# Editing a nanobody against an acidobacterial carboxypeptidase regulatory-like protein

The target is a carboxypeptidase regulatory-like domain-containing protein from unclassified Acidobacteriota, and the sequence used here may be just one domain of it. The binder is a 115-residue nanobody (VHH).

Target sequence: MRGVTRTWFVFLLVFLFPGLLPTSSAWAQIATAELNGRVTDESGAVLPGATVTVTQTATGLVRTVVTESTGTYLISNLPTGPYRLEVMLQGFRTYVQTGIVLQVGATPIINAVLASSRSGSSSCRCRAVRSPTSS

Starting nanobody: QVQLQESGGGLVQAGGSLRLSCAASGSISGILAWTWYRQAPGKQREWVATMLSSGREYYASSVEGRFTLSRDNAKNTVYLQMNSLKPEDTAVYYCNLILRSGNYWGQGTQVTVSS

Predicted starting complex, target first:
């Protein structure tokens, strides 16, 4: 009998206060954006497994993803505001981009080119087996 | 739940060769990169080589031309062929596997190169 009483009380509260229900889709008002792009070396070869870190400079929020097998990344559901983007892969200099301002619904594309951490050639491409298909 | 097993370390004379293996087991999906690191006593861990899922290979300048990566995708295994070994190559060698789900490390294998 307790379940019936509690259920009826919950329904009664909903009916008594219809004006208190959010009339705007507050859930649709979450101010988010996303970042996406491609990470390559200086030759244009894609870099899977690179770490992409975004930091919202106003709040200190940090999100981290790794690039996919195609060298691409997607970071979704980012709050609006100013961001710093860093891309890291061992053997390469860290790519840094500041002054990224995300607005509601923005989907900017930020591509990063990683340079070798030394002045010398990476010579990392001496024998690469790549899939050319990126449908 | 991914486990890495390094093997192939040991004692070798300068100028000799070793082949390290790193076999992954468990729930392996979405391999992005295989990476080798090494750590000599009293030193910071240093990057040695990386094989990307594309098959591209990158080497630290200290090992380029002497070390060669290879892989066996059917066995989820990466190899590091180490030729022309020097006493400076003495270290514990660690395998690192980058998946979409996270990074996994092995326990390391000792490589000792005597002069």
């Amino acid at each position: 009998m307790r379940g019936v009483t509690r259920t009826w009380f919950v329904f009664l509260l909903v009916f008594l206060f219809p004006g208190l229900l959010p009339t705007s889709s507050a859930w649709a008002q979450i101010a988010t954006a996303e970042l996406n792009g491609r990470v390559t070396d200086e030759s244009g070869a894609v870099l899977p497994g690179a770490t992409v870190t975004v930091t919202q400079t106003a709040t200190g929020l940090v999100r981290t993803v790794v690039t996919e097998s195609t060298g691409t990344y997607l970071i979704s559901n980012l709050p609006t505001g100013p961001y710093r983007l860093e891309v890291m892969l061992q053997g390469f200099r860290t790519y840094v981009q500041t002054g990224i301002v995300l607005q509601v619904g923005a989907t900017p594309i930020i591509n990063a080119v990683l340079a070798s951490s030394r002045s010398g050639s990476s010579s990392c491409r001496c024998r690469a087996v790549r899939s050319p298909t990126s449908s | 739940q991914v486990q890495l097993q390094e093997s192939g370390g040991g004692l070798v004379q300068a100028g000799g060769s070793l082949r390290l293996s790193c076999a992954a087991s468990g729930s392996i999906s979405g391999i992005l990169a295989w990476t080798w690191y090494r750590q000599a006593p009293g030193k910071q861990r240093e990057w040695v080589a990386t094989m990307l899922s594309s098959g591209r290979e990158y080497y630290a300048s200290s090992v380029e031309g002497r070390f060669t990566l290879s892989r066996d995708n059917a066995k989820n295994t990466v190899y590091l062929q180490m030729n022309s070994l020097k006493p400076e190559d003495t270290a514990v060698y660690y395998c690192n596997l980058i998946l979409r789900s996270g990074n996994y490390w092995g326990q390391g294998t000792q490589v000792t190169v005597s002069s």

The site combines short stretches of strand with neighbouring loops. Its hydrophobic residues, including L47, P48 and F92, lie among polar ones such as D41, E68 and Q90. Numbering is sequential along each chain and follows no antibody scheme.

At the start, the nanobody's CDR1 residue L32 rests against target G49, E68 and S69, while framework Y37 and W47 meet target Q90. In CDR2, L52 covers target L47 and P48, R56 lies against target A45, and Y58 hydrogen-bonds to target D41 and leans on F92. From CDR3, R100 forms a salt bridge with target E68.

All structures and outcomes here are computed, and none has been measured by experiment. Each variant is made from the best design so far, called the parent, and compared with it.

## 1. Y59I

Given Y59I, predicted binding stays about level. The CDR2 tyrosine has no stable contact with the target, and isoleucine only grazes target S123, C124 and R127 in a shifted pose. Exchanging one largely hydrophobic side chain for another seems to offer this polar stretch little. The starting design remains the parent.

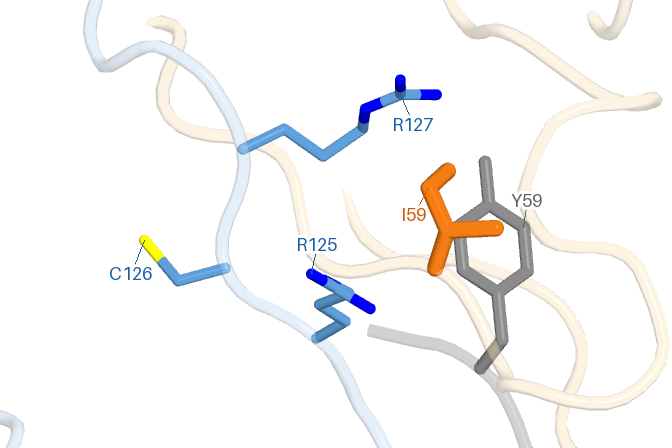
Y59I beside target R125, C126 and R127, with the old side chain gray, the new one orange and target residues blue. Only one of the repeated predictions is pictured each time, with dashes for its possible hydrogen bonds; a bond that most other predictions lack is treated as absent in the text.

## 2. Y58H/Y59F

With Y58H/Y59F, predicted binding goes down sharply, and the complex can no longer be modelled reliably. In the parent, CDR2 Y58 bonds to target D41 and lies against F92, whereas Y59 holds nothing steadily. Histidine is shorter and may not reach the aspartate, which makes it the likelier culprit, though the paired edits cannot be separated. Neither is kept.

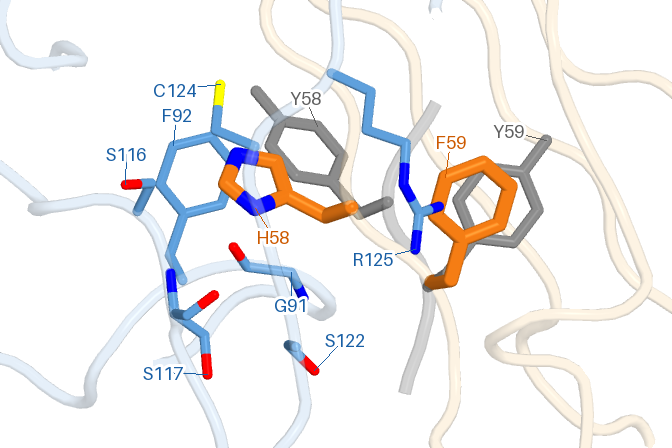
Y58H/Y59F with target G91, F92, S122, C124 and R125.

## 3. L52M

Relative to the parent, L52M is likely to be very detrimental to binding. The CDR2 leucine sits on target L47 and P48, and with methionine no dependable placement of the binder emerges. Both side chains are hydrophobic, so I suspect shape matters: a long, flexible chain may cover this patch less snugly than a compact, branched one. L52 stays.

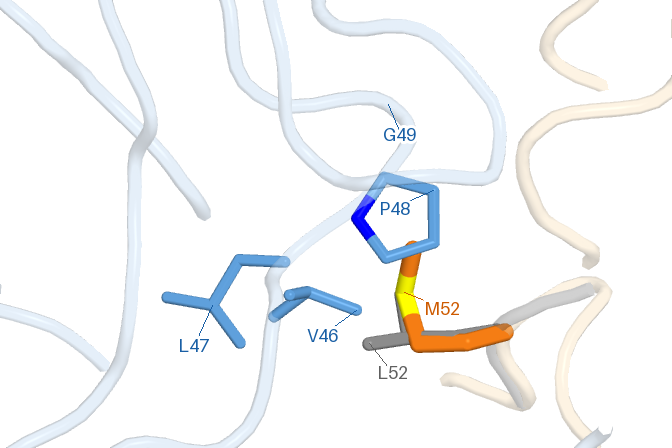
L52M laid onto the parent's pose, near target V46, L47, P48 and G49.

## 4. L52I/G55L

Predicted binding drops steeply given L52I/G55L, and the binder's position becomes uncertain. Isoleucine branches closer to the backbone than leucine, which could spoil the fit to target L47 and P48. Binder G55 has no lasting target contact, but a leucine there could restrict the CDR2 turn. Either edit might be responsible, and both are discarded.

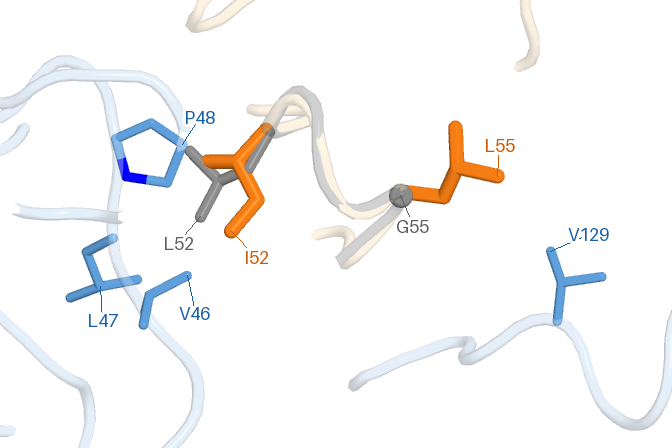
L52I/G55L with target V46, L47, P48 and V129.

## 5. Y58L

What Y58L does to predicted binding is lower it greatly, leaving no trustworthy model of the complex. Leucine could in principle supply a hydrophobic surface for target F92, but it cannot replace the tyrosine's hydrogen bond to target D41. That suggests hydrophobicity alone is not enough at this CDR2 position. The parent is unchanged.

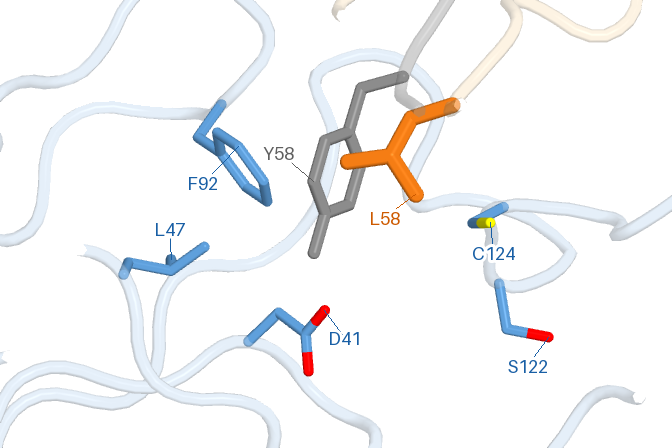
Y58L with target D41, L47, F92, S122 and C124.

## 6. Y59D

Y59D is likely to benefit binding compared with the parent. Where tyrosine had no stable partner, aspartate forms a salt bridge with target R125. The pose shifts, and CDR2 gains further contacts: binder E57 pairs with target R127, and binder R56 settles against target C126. Negative charge appears to suit the target's arginine-rich C-terminal stretch. This variant becomes the parent.

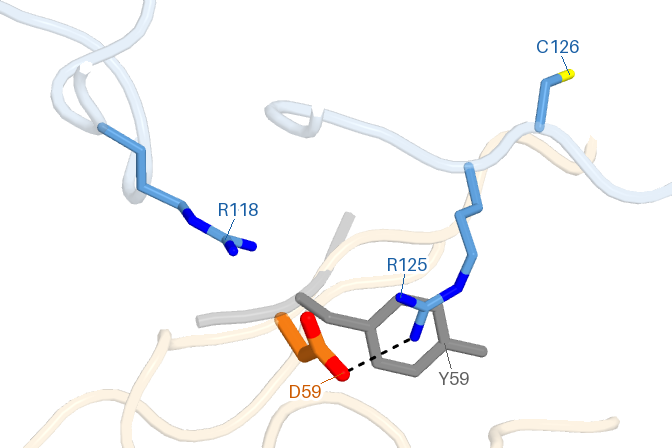
Y59D with target R118, R125 and C126.

## 7. S53G

Given S53G, predicted binding drops a long way, with no convincing arrangement of the two proteins. The CDR2 serine only brushes target P48 and S69, so its contacts do not explain a loss this large. Glycine may loosen the backbone next to binder L52. The serine is retained.

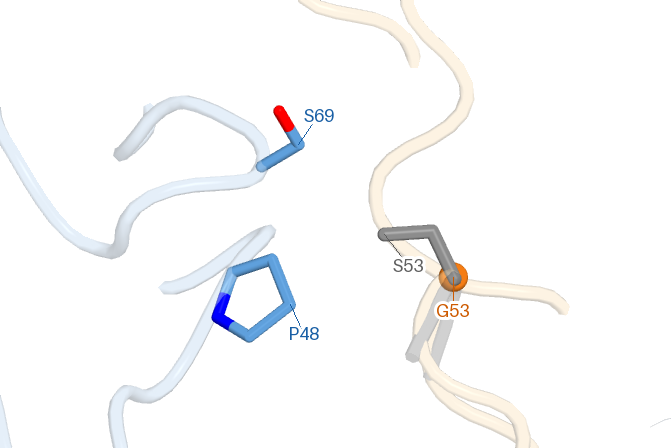
S53G laid onto the parent's pose, beside target P48 and S69.

## 8. Y58T/L99T

With Y58T/L99T, predicted binding goes up. In this parent, binder Y58 hydrogen-bonds to the backbone of target Q90 and lies against F92 and C124. Threonine keeps the bond and the F92 contact with a much smaller side chain. In CDR3, L99 only skims target V66, and T99 has no consistent partner.

The pose shifts, bringing binder S54 onto target P48 and binder R56 onto target F92, while binder Y37 loses its packing against target Q90. The smaller residue at 58 may let CDR2 sit closer, but neither edit is tested alone, so the credit is shared. Both are carried forward.

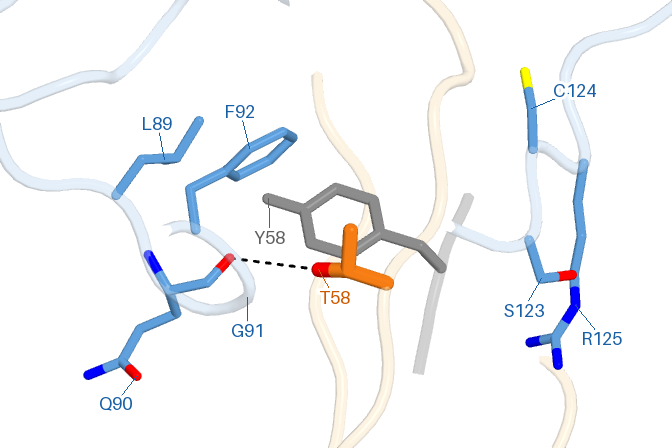
Y58T with target L89, Q90, G91, F92 and C124.

## 9. R56H

R56H is likely to be strongly detrimental to binding. The parent's CDR2 arginine now forms a salt bridge with target D41 and lies along F92 and C126; the histidine variant yields no reliable complex. Histidine is shorter and mostly uncharged at neutral pH, so it probably lacks both the reach and the charge for that aspartate. R56 stays.

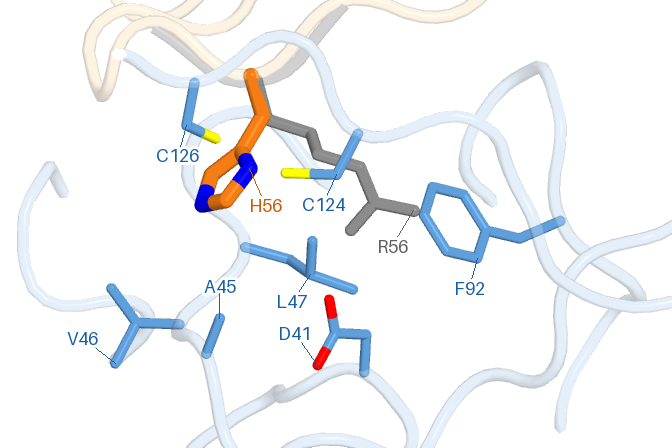
R56H laid onto the parent's pose, with target D41, L47, F92 and C126.

## 10. I98V

Predicted binding rises given I98V. This CDR3 residue makes only glancing contact with target G49 and V66, both before and after losing one carbon. Elsewhere, binder R56 gives up its contact with target C126. These contacts do not account for the gain. The variant becomes the new parent.

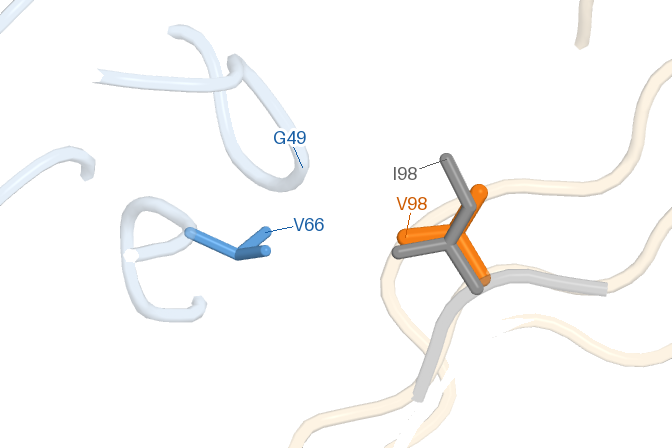
I98V beside target G49 and V66.

## 11. R56K/R100K

With R56K/R100K, predicted binding goes down. In CDR2, K56 preserves the salt bridge to target D41 and the contact with F92, and adds one with L47. In CDR3, K100 scarcely reaches target E68, where arginine both lay against it and formed a salt bridge. That points to position 100, perhaps because lysine lacks arginine's longer reach and broad guanidinium group, although the edits are not isolated. Both arginines remain.

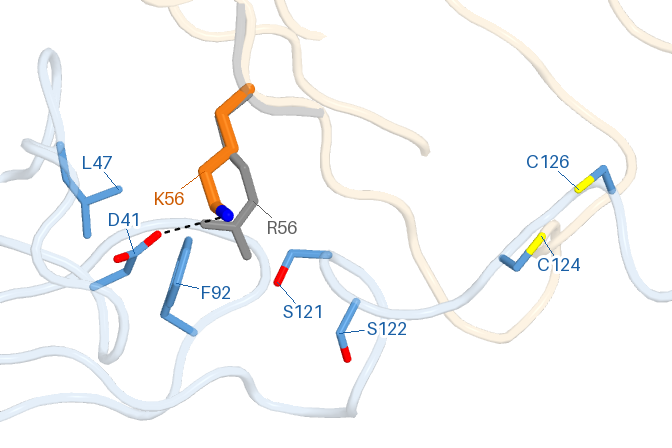
R56K with target D41, L47, F92, C124 and C126.

## 12. D59Y

Relative to the parent, restoring tyrosine with D59Y is likely to harm binding badly. Binder D59 is by now paired with target R118 instead of R125. Tyrosine cannot form that salt bridge, and the binder finds no well-defined position. The starting design accommodated this tyrosine, so the present arrangement seems to have come to depend on the charge. D59 is kept.

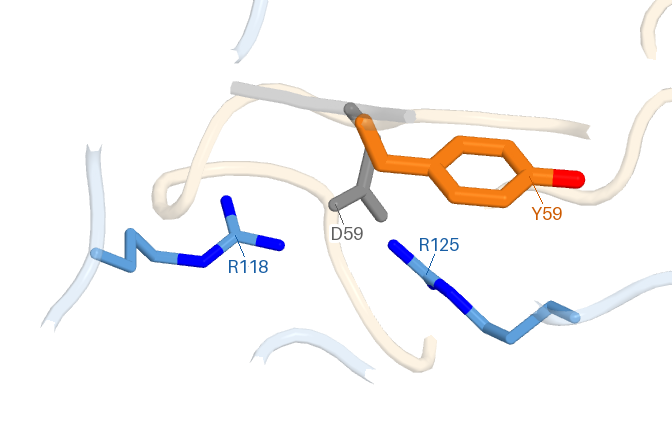
D59Y laid onto the parent's pose, with target R118 and R125.

## 13. T58F

Given T58F, predicted binding drops heavily, and the modelled complex is unreliable. Binder T58 hydrogen-bonds to the backbone of target Q90 and nestles against G91 and F92. Phenylalanine adds bulk and removes the hydroxyl. Since tyrosine was accommodated earlier and leucine was not, the missing hydroxyl is the more consistent explanation. Threonine stays.

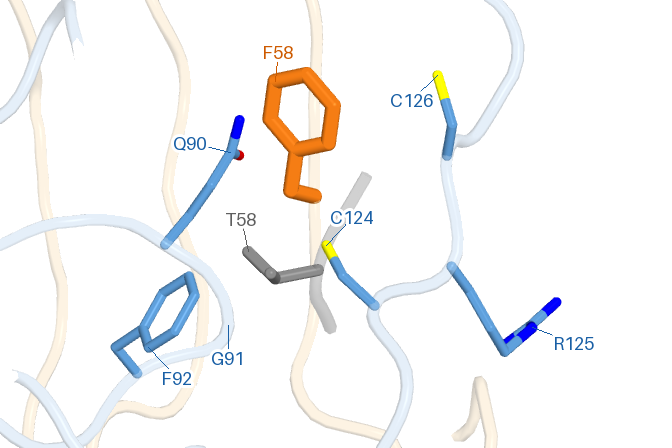
T58F with target Q90, G91, F92 and C124.

## 14. D59E

What happens to predicted binding with D59E is that it falls sharply. Glutamate keeps the charge, yet the pose shifts and the salt bridge to target R118 dwindles to a faint contact. The extra methylene presumably misplaces the carboxylate, so length seems to matter along with charge. The edit is set aside.

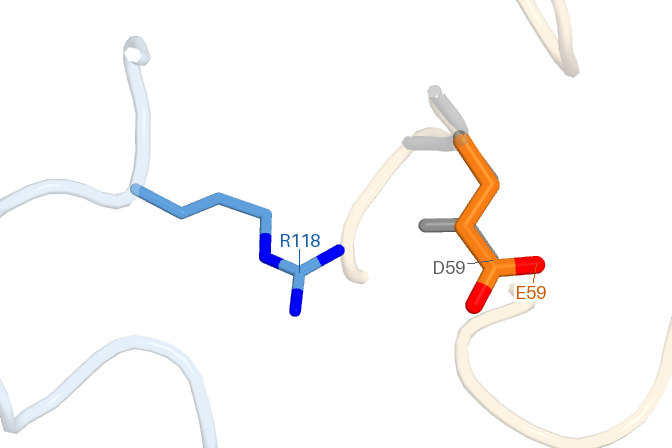
D59E beside target R118, with the parent binder laid onto the variant's pose.

## 15. G55E

G55E is likely to be detrimental to binding relative to the parent. The CDR2 glycine lightly touches target C126, whereas glutamate lies against target R127 without forming a salt bridge. As the pose shifts, binder R56 regains target C126, but framework E64 loses both its packing and its salt bridge with target R118. The new contacts seem a poor exchange for that grip, and G55 stays.

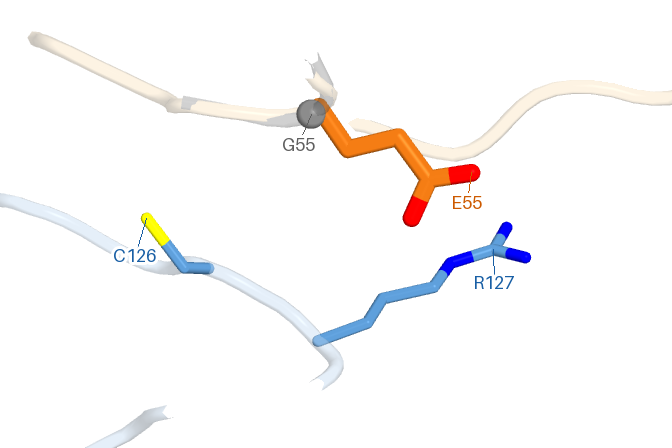
G55E with target C126 and R127.

## 16. D59N

Predicted binding drops markedly given D59N, and no credible complex is obtained. Asparagine is nearly the same size and shape as aspartate but is neutral, so it cannot form the salt bridge to target R118. This is the cleanest sign that the charge itself matters at binder position 59. The parent stands.

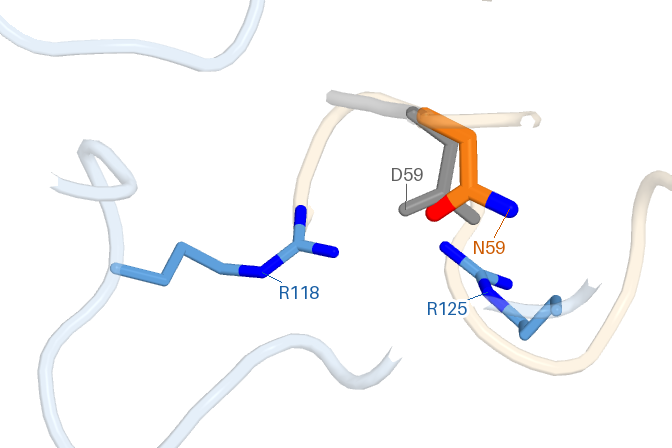
D59N laid onto the parent's pose, with target R118 and R125.

## 17. G55P

With G55P, predicted binding goes far down, and the binder's placement is unresolved. The glycine's marginal contact with target C126 is too small to explain this. Proline locks the backbone, and the CDR2 turn may need a conformation that glycine adopts easily, which would also fit the losses with the leucine- and glutamate-containing variants. The edit is not kept.

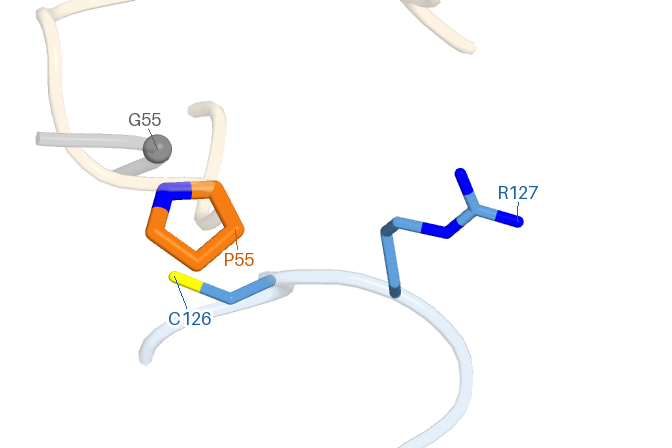
G55P laid onto the parent's pose, near target C126 and R127.

## The resulting design and what the target wants

The best design is variant 10, which carries Y58T/Y59D/I98V/L99T. It is predicted to bind far better than the start, and its interface is modelled with confidence.

Final nanobody: QVQLQESGGGLVQAGGSLRLSCAASGSISGILAWTWYRQAPGKQREWVATMLSSGRETDASSVEGRFTLSRDNAKNTVYLQMNSLKPEDTAVYYCNLVTRSGNYWGQGTQVTVSS

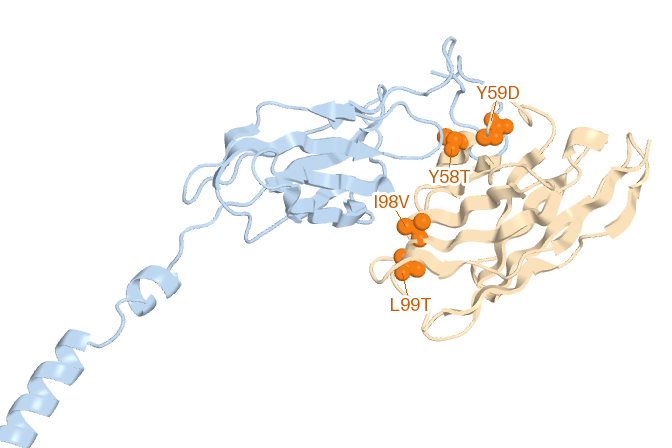
The whole final complex, with the target pale blue, the binder pale orange and side chains that differ from the start as orange spheres.

The predictions favor an interface centred on CDR2. They prefer leucine at binder 52, covering target L47, P48 and L89, and a long, positive side chain at 56 to reach target D41 while lying along F92. Binder 58 appears to need a hydroxyl, with threonine bonding to the backbone of target Q90. Binder 59 favors aspartate, whose charge and length both suit target R118; framework E64 and the backbone of A60 hold that same arginine.

Around this core, the models favor keeping binder R100 paired with target E68, binder L32 against target G49, V66, E68 and S69, and binder Y37 and W47 at target Q90. Valine is preferred to isoleucine at binder 98, for reasons the contacts do not reveal, while T99 has support only in combination with T58.

The predictions argue against methionine at binder 52, histidine at 56, purely hydrophobic side chains at 58, and neutral or longer replacements for D59. They also favor leaving binder S53 and G55 alone, since these residues may shape the CDR2 loop despite making little contact themselves.